# Fitting a nanobody to acyl carrier protein

The target was an acyl carrier protein from Pseudomonadota, one of a family of small proteins that carry acyl chains between biosynthetic enzymes.

Target sequence: MSDTPIRDTVLRALGEAVPDADVGHLDPDRRLRDQLDYFDSIDFLNFVEGLHKAFNLDIPERDYPQLATLAGCIDYLQTRLAAR

The site was mostly helical. It combined a nonpolar patch, including Phe44, Leu45, Tyr64 and Pro65, with the polar residues Arg31, Arg33, Ser41, Glu61 and Arg62. The binder was a nanobody, which approached it chiefly through its three binding loops, CDR1 to CDR3.

Starting nanobody: QVQLQESGGGLVQPGGSLRLSCAASGSISGIHLMGWYRQAPGKQREPVAISLSSKPNKYAEPVKGRFTISRDNAQNKVYLQMNSLKPEDTAVYYCWLFDLDTLGESWGQGTQVTVSS

A model of the two together, with the target as the first chain:
């Protein structure tokens, strides 16, 4: 319940980073790379920048592994936003 | 699949220096992050230094000014120069890699660094 706005924002950022992606059918526990066609390093970096802007949150590179799945993104952002 | 091999650990006196090396091999897709973590007895693994390709490198506060990370992208190697070592630096040091194409994380087996009289 409390993660629905976070999830929606994450999916929007992902769709903006990978415009041809079908973000409506993601398995939250699989890696984004394994579920999206044409998802490369540049797309991932654009996605992280989208999250940075949407949440006004600096995401250090050491945290990138937590963003490899949709569930990881949601959990990471919930934790970071709760800590502010 | 990426394999990481560390070297350069050992026993050193306080104030001494060590240089750790890590070689990455296997299927490395291009853009990737590399760095060093450490785990002291009874503590959680913590970041030490992370090499950032287009930004200044990041260091944990206790090691700033004493440790320097460097990278050889042609050989997929990363180094950690550790100067002015203190007993508090005693830990197993792990090489770390995150592949931005596959979103895969890899760890080395670790190399022991012991700073003791």

Residues are numbered sequentially along each chain, without an antibody numbering scheme. All structures and effects on binding are a prediction model's estimates, presumably reasonable but never measured. Each variant was made from the best design so far, the incumbent, and compared with it.

## CDR3 at the nonpolar patch and Arg31

The Phe98→Tyr change altered a CDR3 ring that lay against the target's Phe44, Tyr64 and Pro65. Predicted affinity fell sharply, and the nanobody could not be placed reliably on the target. Tyrosine adds only a hydroxyl, so this spot may lack either room for that group or a hydrogen-bond partner to offset its burial.

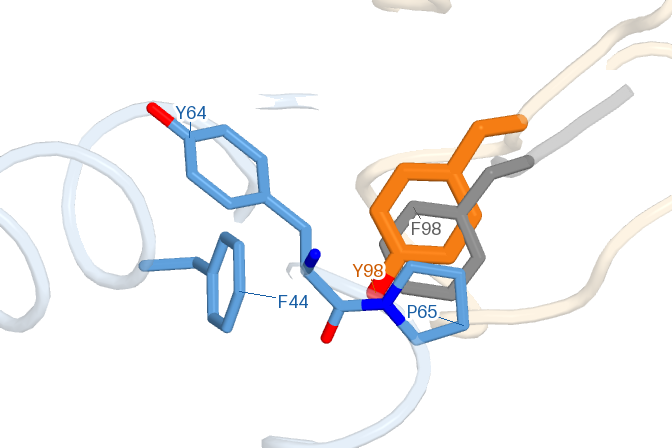
Phe98→Tyr, with the old side chain in gray, the new one in orange, and the target's Phe44, Tyr64 and Pro65 in blue. Dashes in these pictures mark polar contacts in a single prediction; a bond that most other predictions lack is treated as absent in the text.

Gly104→Tyr put a side chain on a CDR3 residue that had only grazed the target's Arg31. The modelled interaction got stronger, and this variant became the incumbent. Tyr104 rested against Arg31 and hydrogen-bonded to it, while the binder's Ile31 gained a backbone hydrogen bond to the target's Ser41. Tyrosine probably suited the arginine by offering both a broad ring and a polar tip.

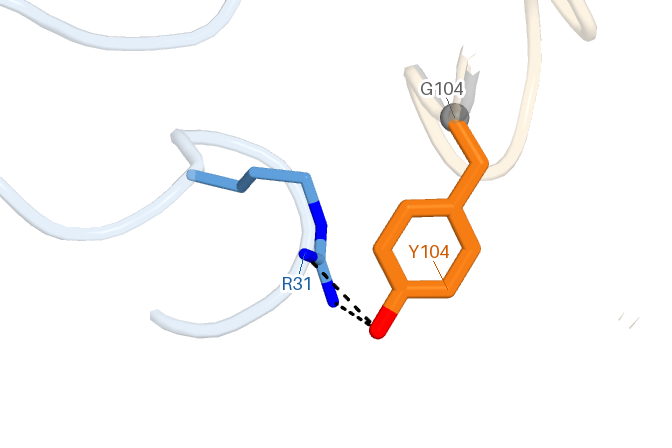
Gly104→Tyr beside the target's Arg31.

Tyr104→Glu exchanged that ring, with its hydrogen bond to Arg31, for an acid. The result was a predicted loss. Glutamate still touched the arginine but formed neither a hydrogen bond nor a salt bridge, and the binder's Leu33 lost a contact with the target's Tyr64. Opposite charge alone apparently could not replace the tyrosine's fit.

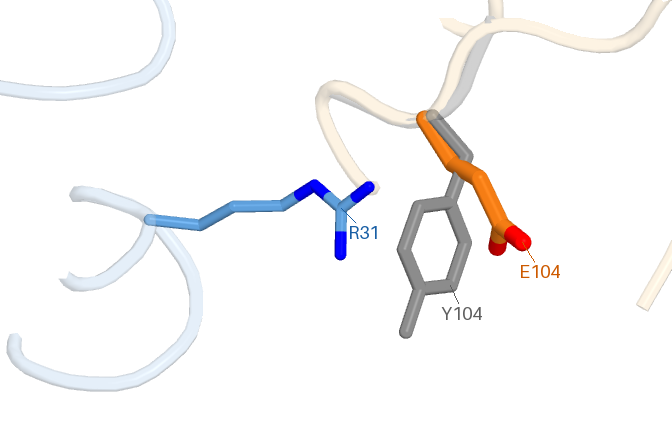
Tyr104→Glu beside the target's Arg31.

## Around the target's Ser41 and Pro65

In CDR1, Ile31→Phe enlarged a residue that touched the target's Ser41 and shared a backbone hydrogen bond with it. Predicted affinity fell. Phenylalanine kept the contact without the bond. In CDR3, Leu100 parted from the target's Leu45, and Asp101 lost its own backbone bond to Ser41, suggesting that the bulkier ring had nudged the neighbouring loop.

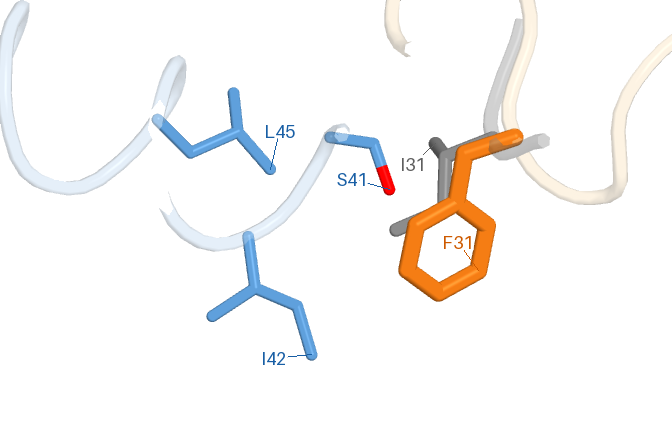
Ile31→Phe with the target's Ser41, Ile42 and Leu45.

Glu105→Val replaced a CDR3 residue that leaned on the target's Pro65. A large predicted loss followed, with no dependable bound arrangement. The proline contact hardly explains so large an effect, although valine, which branches close to the backbone, might have altered the loop's shape.

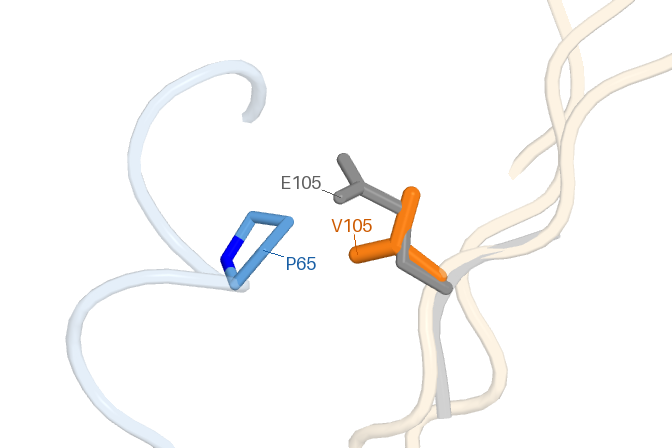
Glu105→Val near the target's Pro65, with the variant laid onto the earlier design's pose.

Asp101→Gln removed a CDR3 charge. In the incumbent, the aspartate made a salt bridge with the target's Arg33 and a backbone hydrogen bond to Ser41. Predicted affinity was essentially unchanged, and Asp101 was retained. Glutamine preserved the backbone bond without the salt bridge, so the charge pair seemed to contribute little, as often happens when water competes for both partners.

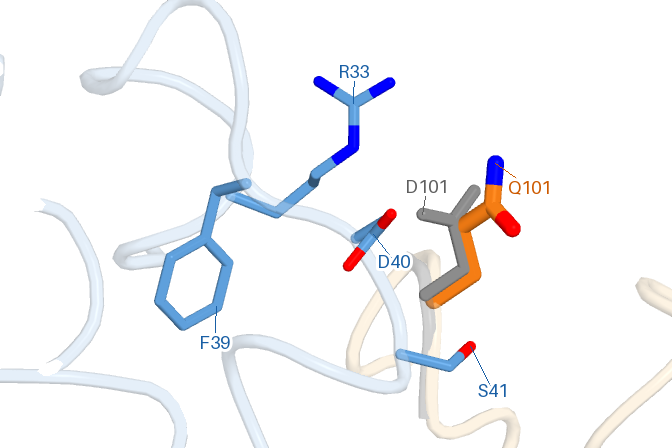
Asp101→Gln with the target's Arg33, Phe39, Asp40 and Ser41.

## The surface around Phe44 and Tyr64

Phe98→Leu substituted a smaller, branched side chain for the ring that met the target's Phe44, Tyr64 and Pro65. The modelled interaction became much weaker, and no trustworthy complex emerged. Since leucine is also hydrophobic, the size or flatness of the ring probably mattered.

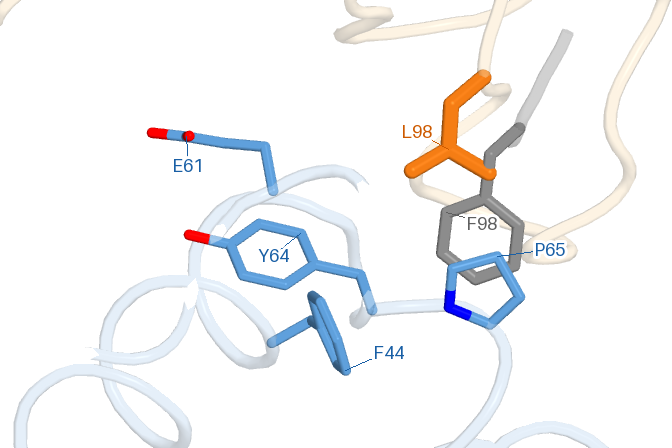
Phe98→Leu with the target's Phe44, Glu61, Tyr64 and Pro65.

Phe98→Met offered the same target residues a flexible nonpolar chain in place of the ring. Predicted affinity dropped steeply, leaving the nanobody's position uncertain. Methionine can adapt to many cavities, but it presumably could not reproduce a rigid aromatic face against proline and the target's own aromatic rings.

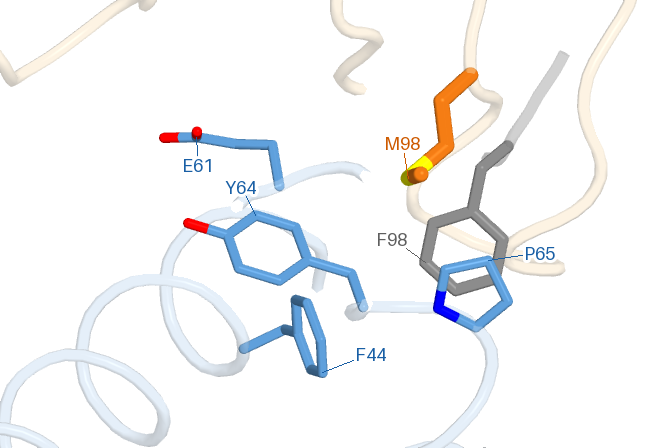
Phe98→Met with the target's Phe44, Glu61, Tyr64 and Pro65.

Nearby in CDR3, Leu100→Ser shortened a side chain that spanned the target's Ser41, Phe44, Leu45 and Tyr64. The predicted loss was large, and the model found no convincing way to seat the binder. A small polar residue would likely leave bare much of the hydrophobic surface that leucine had covered.

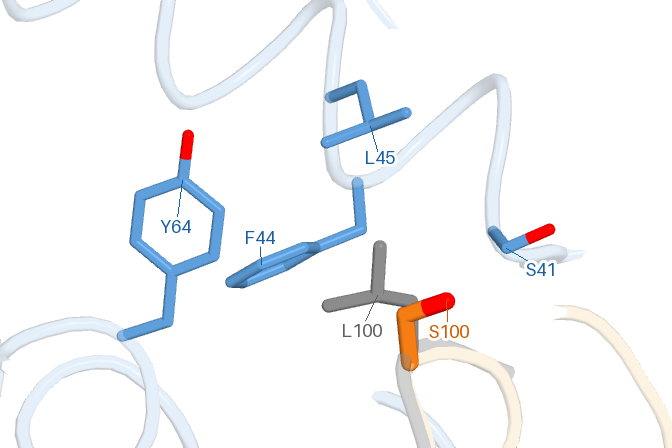
Leu100→Ser with the target's Ser41, Phe44, Leu45 and Tyr64.

Phe98→Val placed a short hydrophobic residue where the ring had reached the target's Phe44, Tyr64 and Pro65. This greatly weakened the modelled interaction. No new contacts could be assigned with confidence, but valine probably lacked the reach and surface area to bridge the patch.

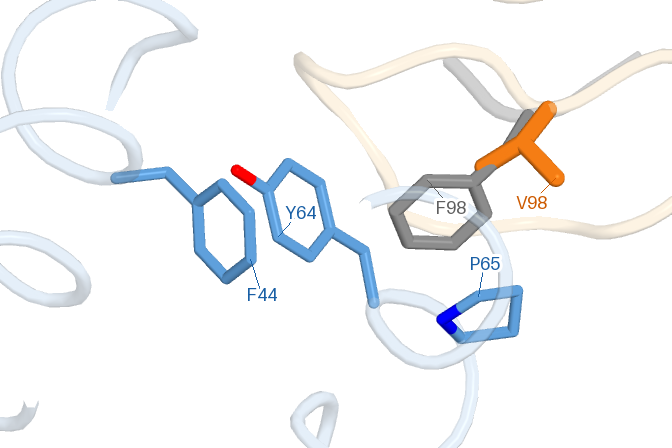
Phe98→Val with the target's Phe44, Tyr64 and Pro65.

In CDR1, Leu33→Ser changed a residue nestled against the target's Glu61 and Tyr64. Predicted affinity fell far below the incumbent's. The nanobody adopted a different pose, in which Ser33 hydrogen-bonded to the target's Asp40 and Ser41. Leucine may have helped hold the original orientation, and the new bonds did not appear to compensate for leaving it.

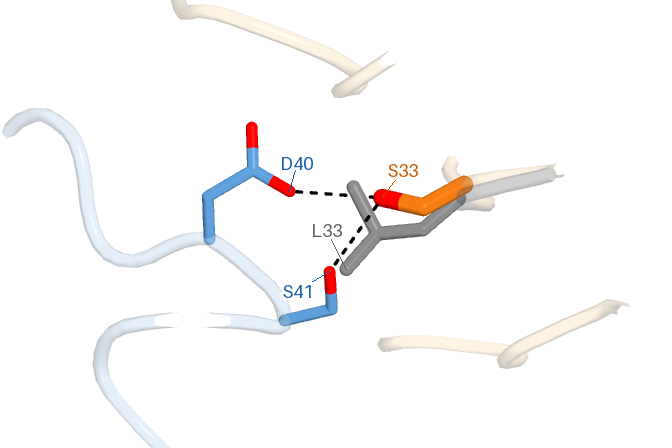
Leu33→Ser near the target's Asp40 and Ser41, with the old binder laid onto the new pose.

## Across the site from Glu61 to Arg31

In CDR2, Lys55→Arg kept the positive charge of a residue that formed a salt bridge with the target's Glu61. Predicted affinity rose, giving a new incumbent with both Arg55 and Tyr104. Arginine maintained the bridge and added a hydrogen bond to the target's Tyr64, although the binder's Leu52 no longer touched Glu61. Its broad guanidinium group probably helped by engaging both partners at once.

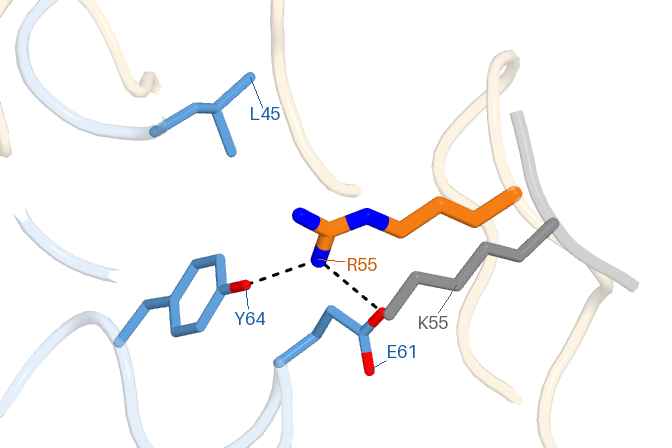
Lys55→Arg with the target's Leu45, Glu61 and Tyr64.

Leu100→Lys introduced a charge where the incumbent's leucine contacted the target's Ser41, Phe44 and Leu45. The modelled interaction got far weaker, and the binding geometry could not be established. Burying a charge against nonpolar residues is costly. Together with the serine variant, this suggested that position 100 needed a hydrophobic side chain.

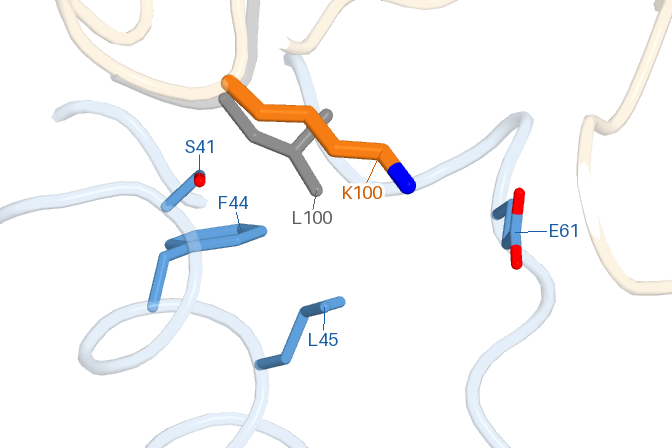
Leu100→Lys with the target's Ser41, Phe44, Leu45 and Glu61.

Tyr104→Leu put an aliphatic group in place of the tyrosine that lay along the target's Arg31 and hydrogen-bonded to it. The variant showed a large predicted loss. Leucine touched Arg31 without the bond, and across the interface the binder's Leu33 and Arg55 lost their interactions with the target's Tyr64. Position 104 may therefore have influenced how the whole nanobody sat.

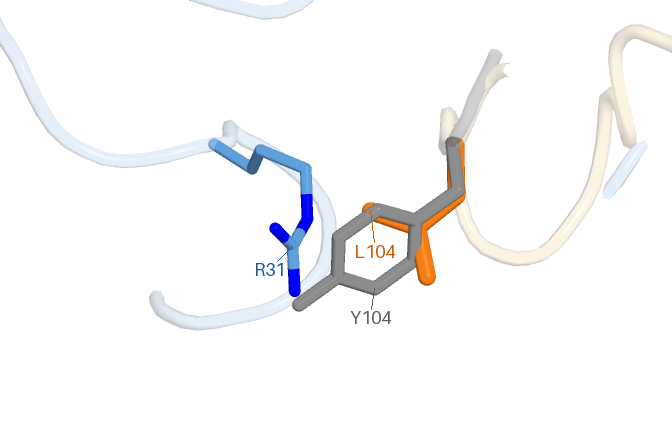
Tyr104→Leu beside the target's Arg31.

Tyr104→His presented Arg31 with a smaller polar ring instead of the tyrosine. Predicted affinity fell sharply. Histidine kept both the contact and a hydrogen bond, yet the same interactions with Tyr64 disappeared, as did the salt bridge from the binder's Asp101 to the target's Arg33. A hydrogen bond was evidently not enough, and tyrosine's particular length and shape may have let it reach Arg31 without disturbing the rest. The contacts did not fully explain why glutamate had cost less, in an earlier incumbent.

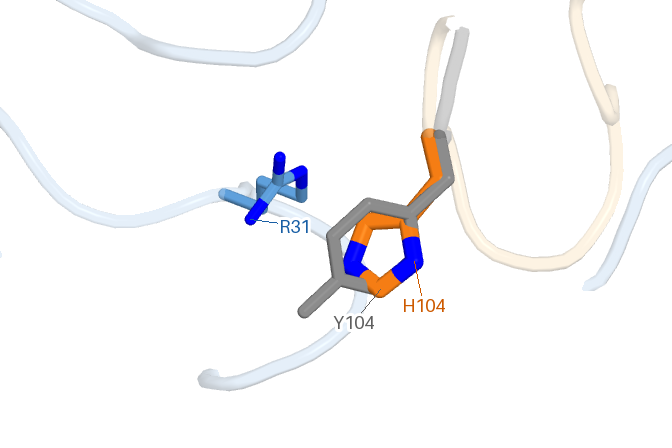
Tyr104→His beside the target's Arg31.

## The helix from Glu61 to Pro65

Arg55→Thr shortened and neutralized the CDR2 residue that paired with the target's Glu61 and hydrogen-bonded to Tyr64. The modelled interaction weakened. Threonine scarcely reached Glu61, and the binder's Leu33 separated from Tyr64. The binder's Asp101 also rearranged, trading its Arg33 salt bridge and its earlier backbone bond for other contacts with the target's Ser41. Length and positive charge both seemed useful at position 55, though this change could not separate them.

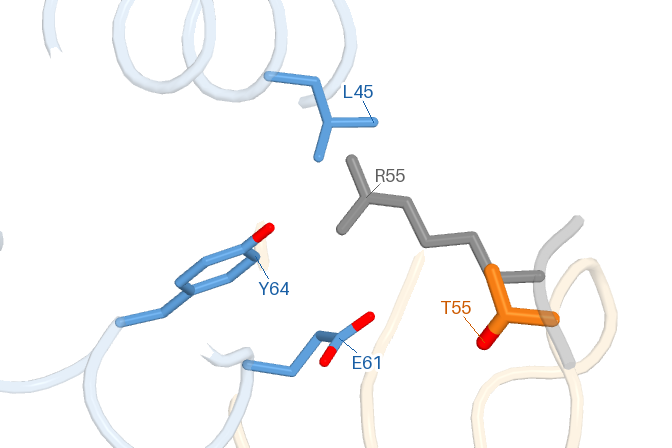
Arg55→Thr with the target's Leu45, Glu61 and Tyr64.

Also in CDR2, Ile50→Tyr replaced a side chain resting on the target's Arg62. This brought a predicted gain, and Tyr50 joined Arg55 and Tyr104 in the incumbent. The tyrosine lay against both Glu61 and Arg62 and hydrogen-bonded to the latter. Its ring likely covered the nonpolar stems of these charged residues while offering a polar group that isoleucine lacked.

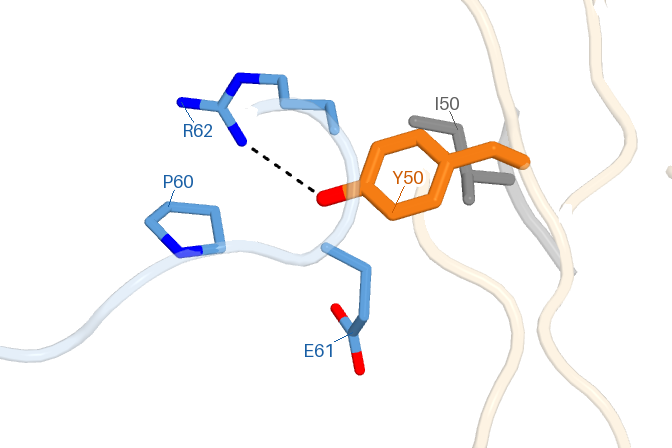
Ile50→Tyr with the target's Pro60, Glu61 and Arg62.

Phe98→Ala left only a methyl group where the ring had contacted the target's Phe44, Tyr64 and Pro65. Predicted affinity fell a long way. Alanine merely brushed Pro65, and the binder's Leu33, Trp96 and Leu103 lost contact with the target's Tyr64, Pro65 and Leu32, respectively. New hydrogen bonds from the binder's Asp101 and Thr102 to the target's Ser41 and Arg31 apparently could not make up for the missing aromatic surface.

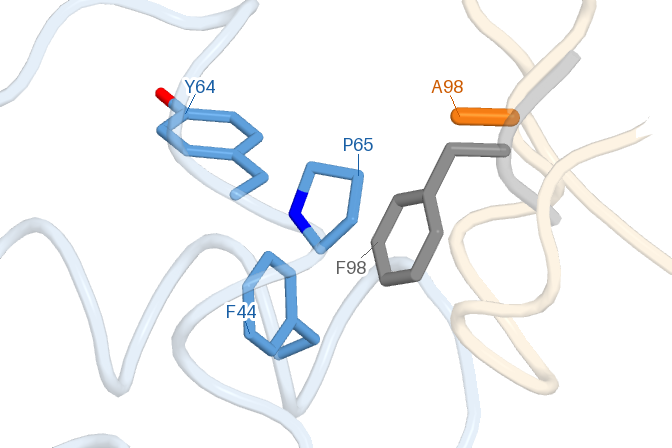
Phe98→Ala with the target's Phe44, Tyr64 and Pro65.

## The whole interface

The best design carried Ile50→Tyr, Lys55→Arg and Gly104→Tyr. Its predicted affinity was far above that of the starting nanobody, and its interface was modelled with confidence.

Final nanobody: QVQLQESGGGLVQPGGSLRLSCAASGSISGIHLMGWYRQAPGKQREPVAYSLSSRPNKYAEPVKGRFTISRDNAQNKVYLQMNSLKPEDTAVYYCWLFDLDTLYESWGQGTQVTVSS

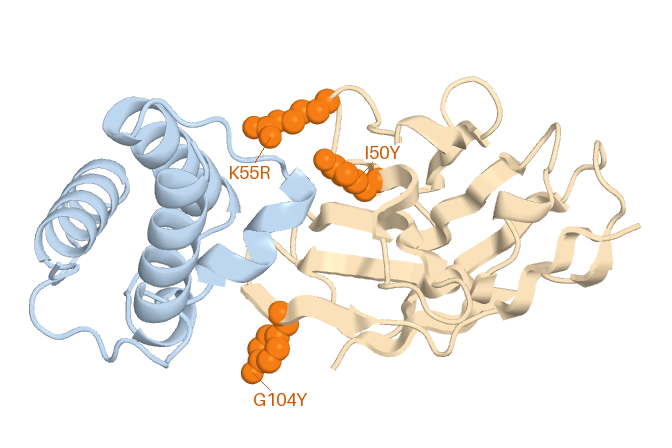
The final complex, with the target in pale blue, the binder in pale orange, and the side chains that differ from the start as orange spheres.

In this model, CDR3 covered the nonpolar patch, with Leu103 extending over the target's Leu32, Arg33, Phe39, Phe44 and Ala68. The binder's Arg55 and Lys58 both formed salt bridges with Glu61. Tyr104 still lay against Arg31, but the hydrogen bond to that arginine was now a backbone bond from Leu103.

Against this target, the predictions favor a closely fitted hydrophobic centre, with phenylalanine at binder position 98 against Phe44, Tyr64 and Pro65, and leucine at 100 against Phe44 and Leu45. Around it, they favor large side chains that combine surface contact with hydrogen bonding: tyrosine at 50 for Arg62, tyrosine at 104 for Arg31, and arginine at 55 for Glu61 and Tyr64. They also favor keeping the binder's Leu33 and Glu105, each tested against only one alternative, whereas the charge at 101 appeared dispensable. They argue against added bulk at binder position 31, a short neutral residue at 55, polar or charged residues at 100, and even close chemical relatives in place of Phe98 or Tyr104.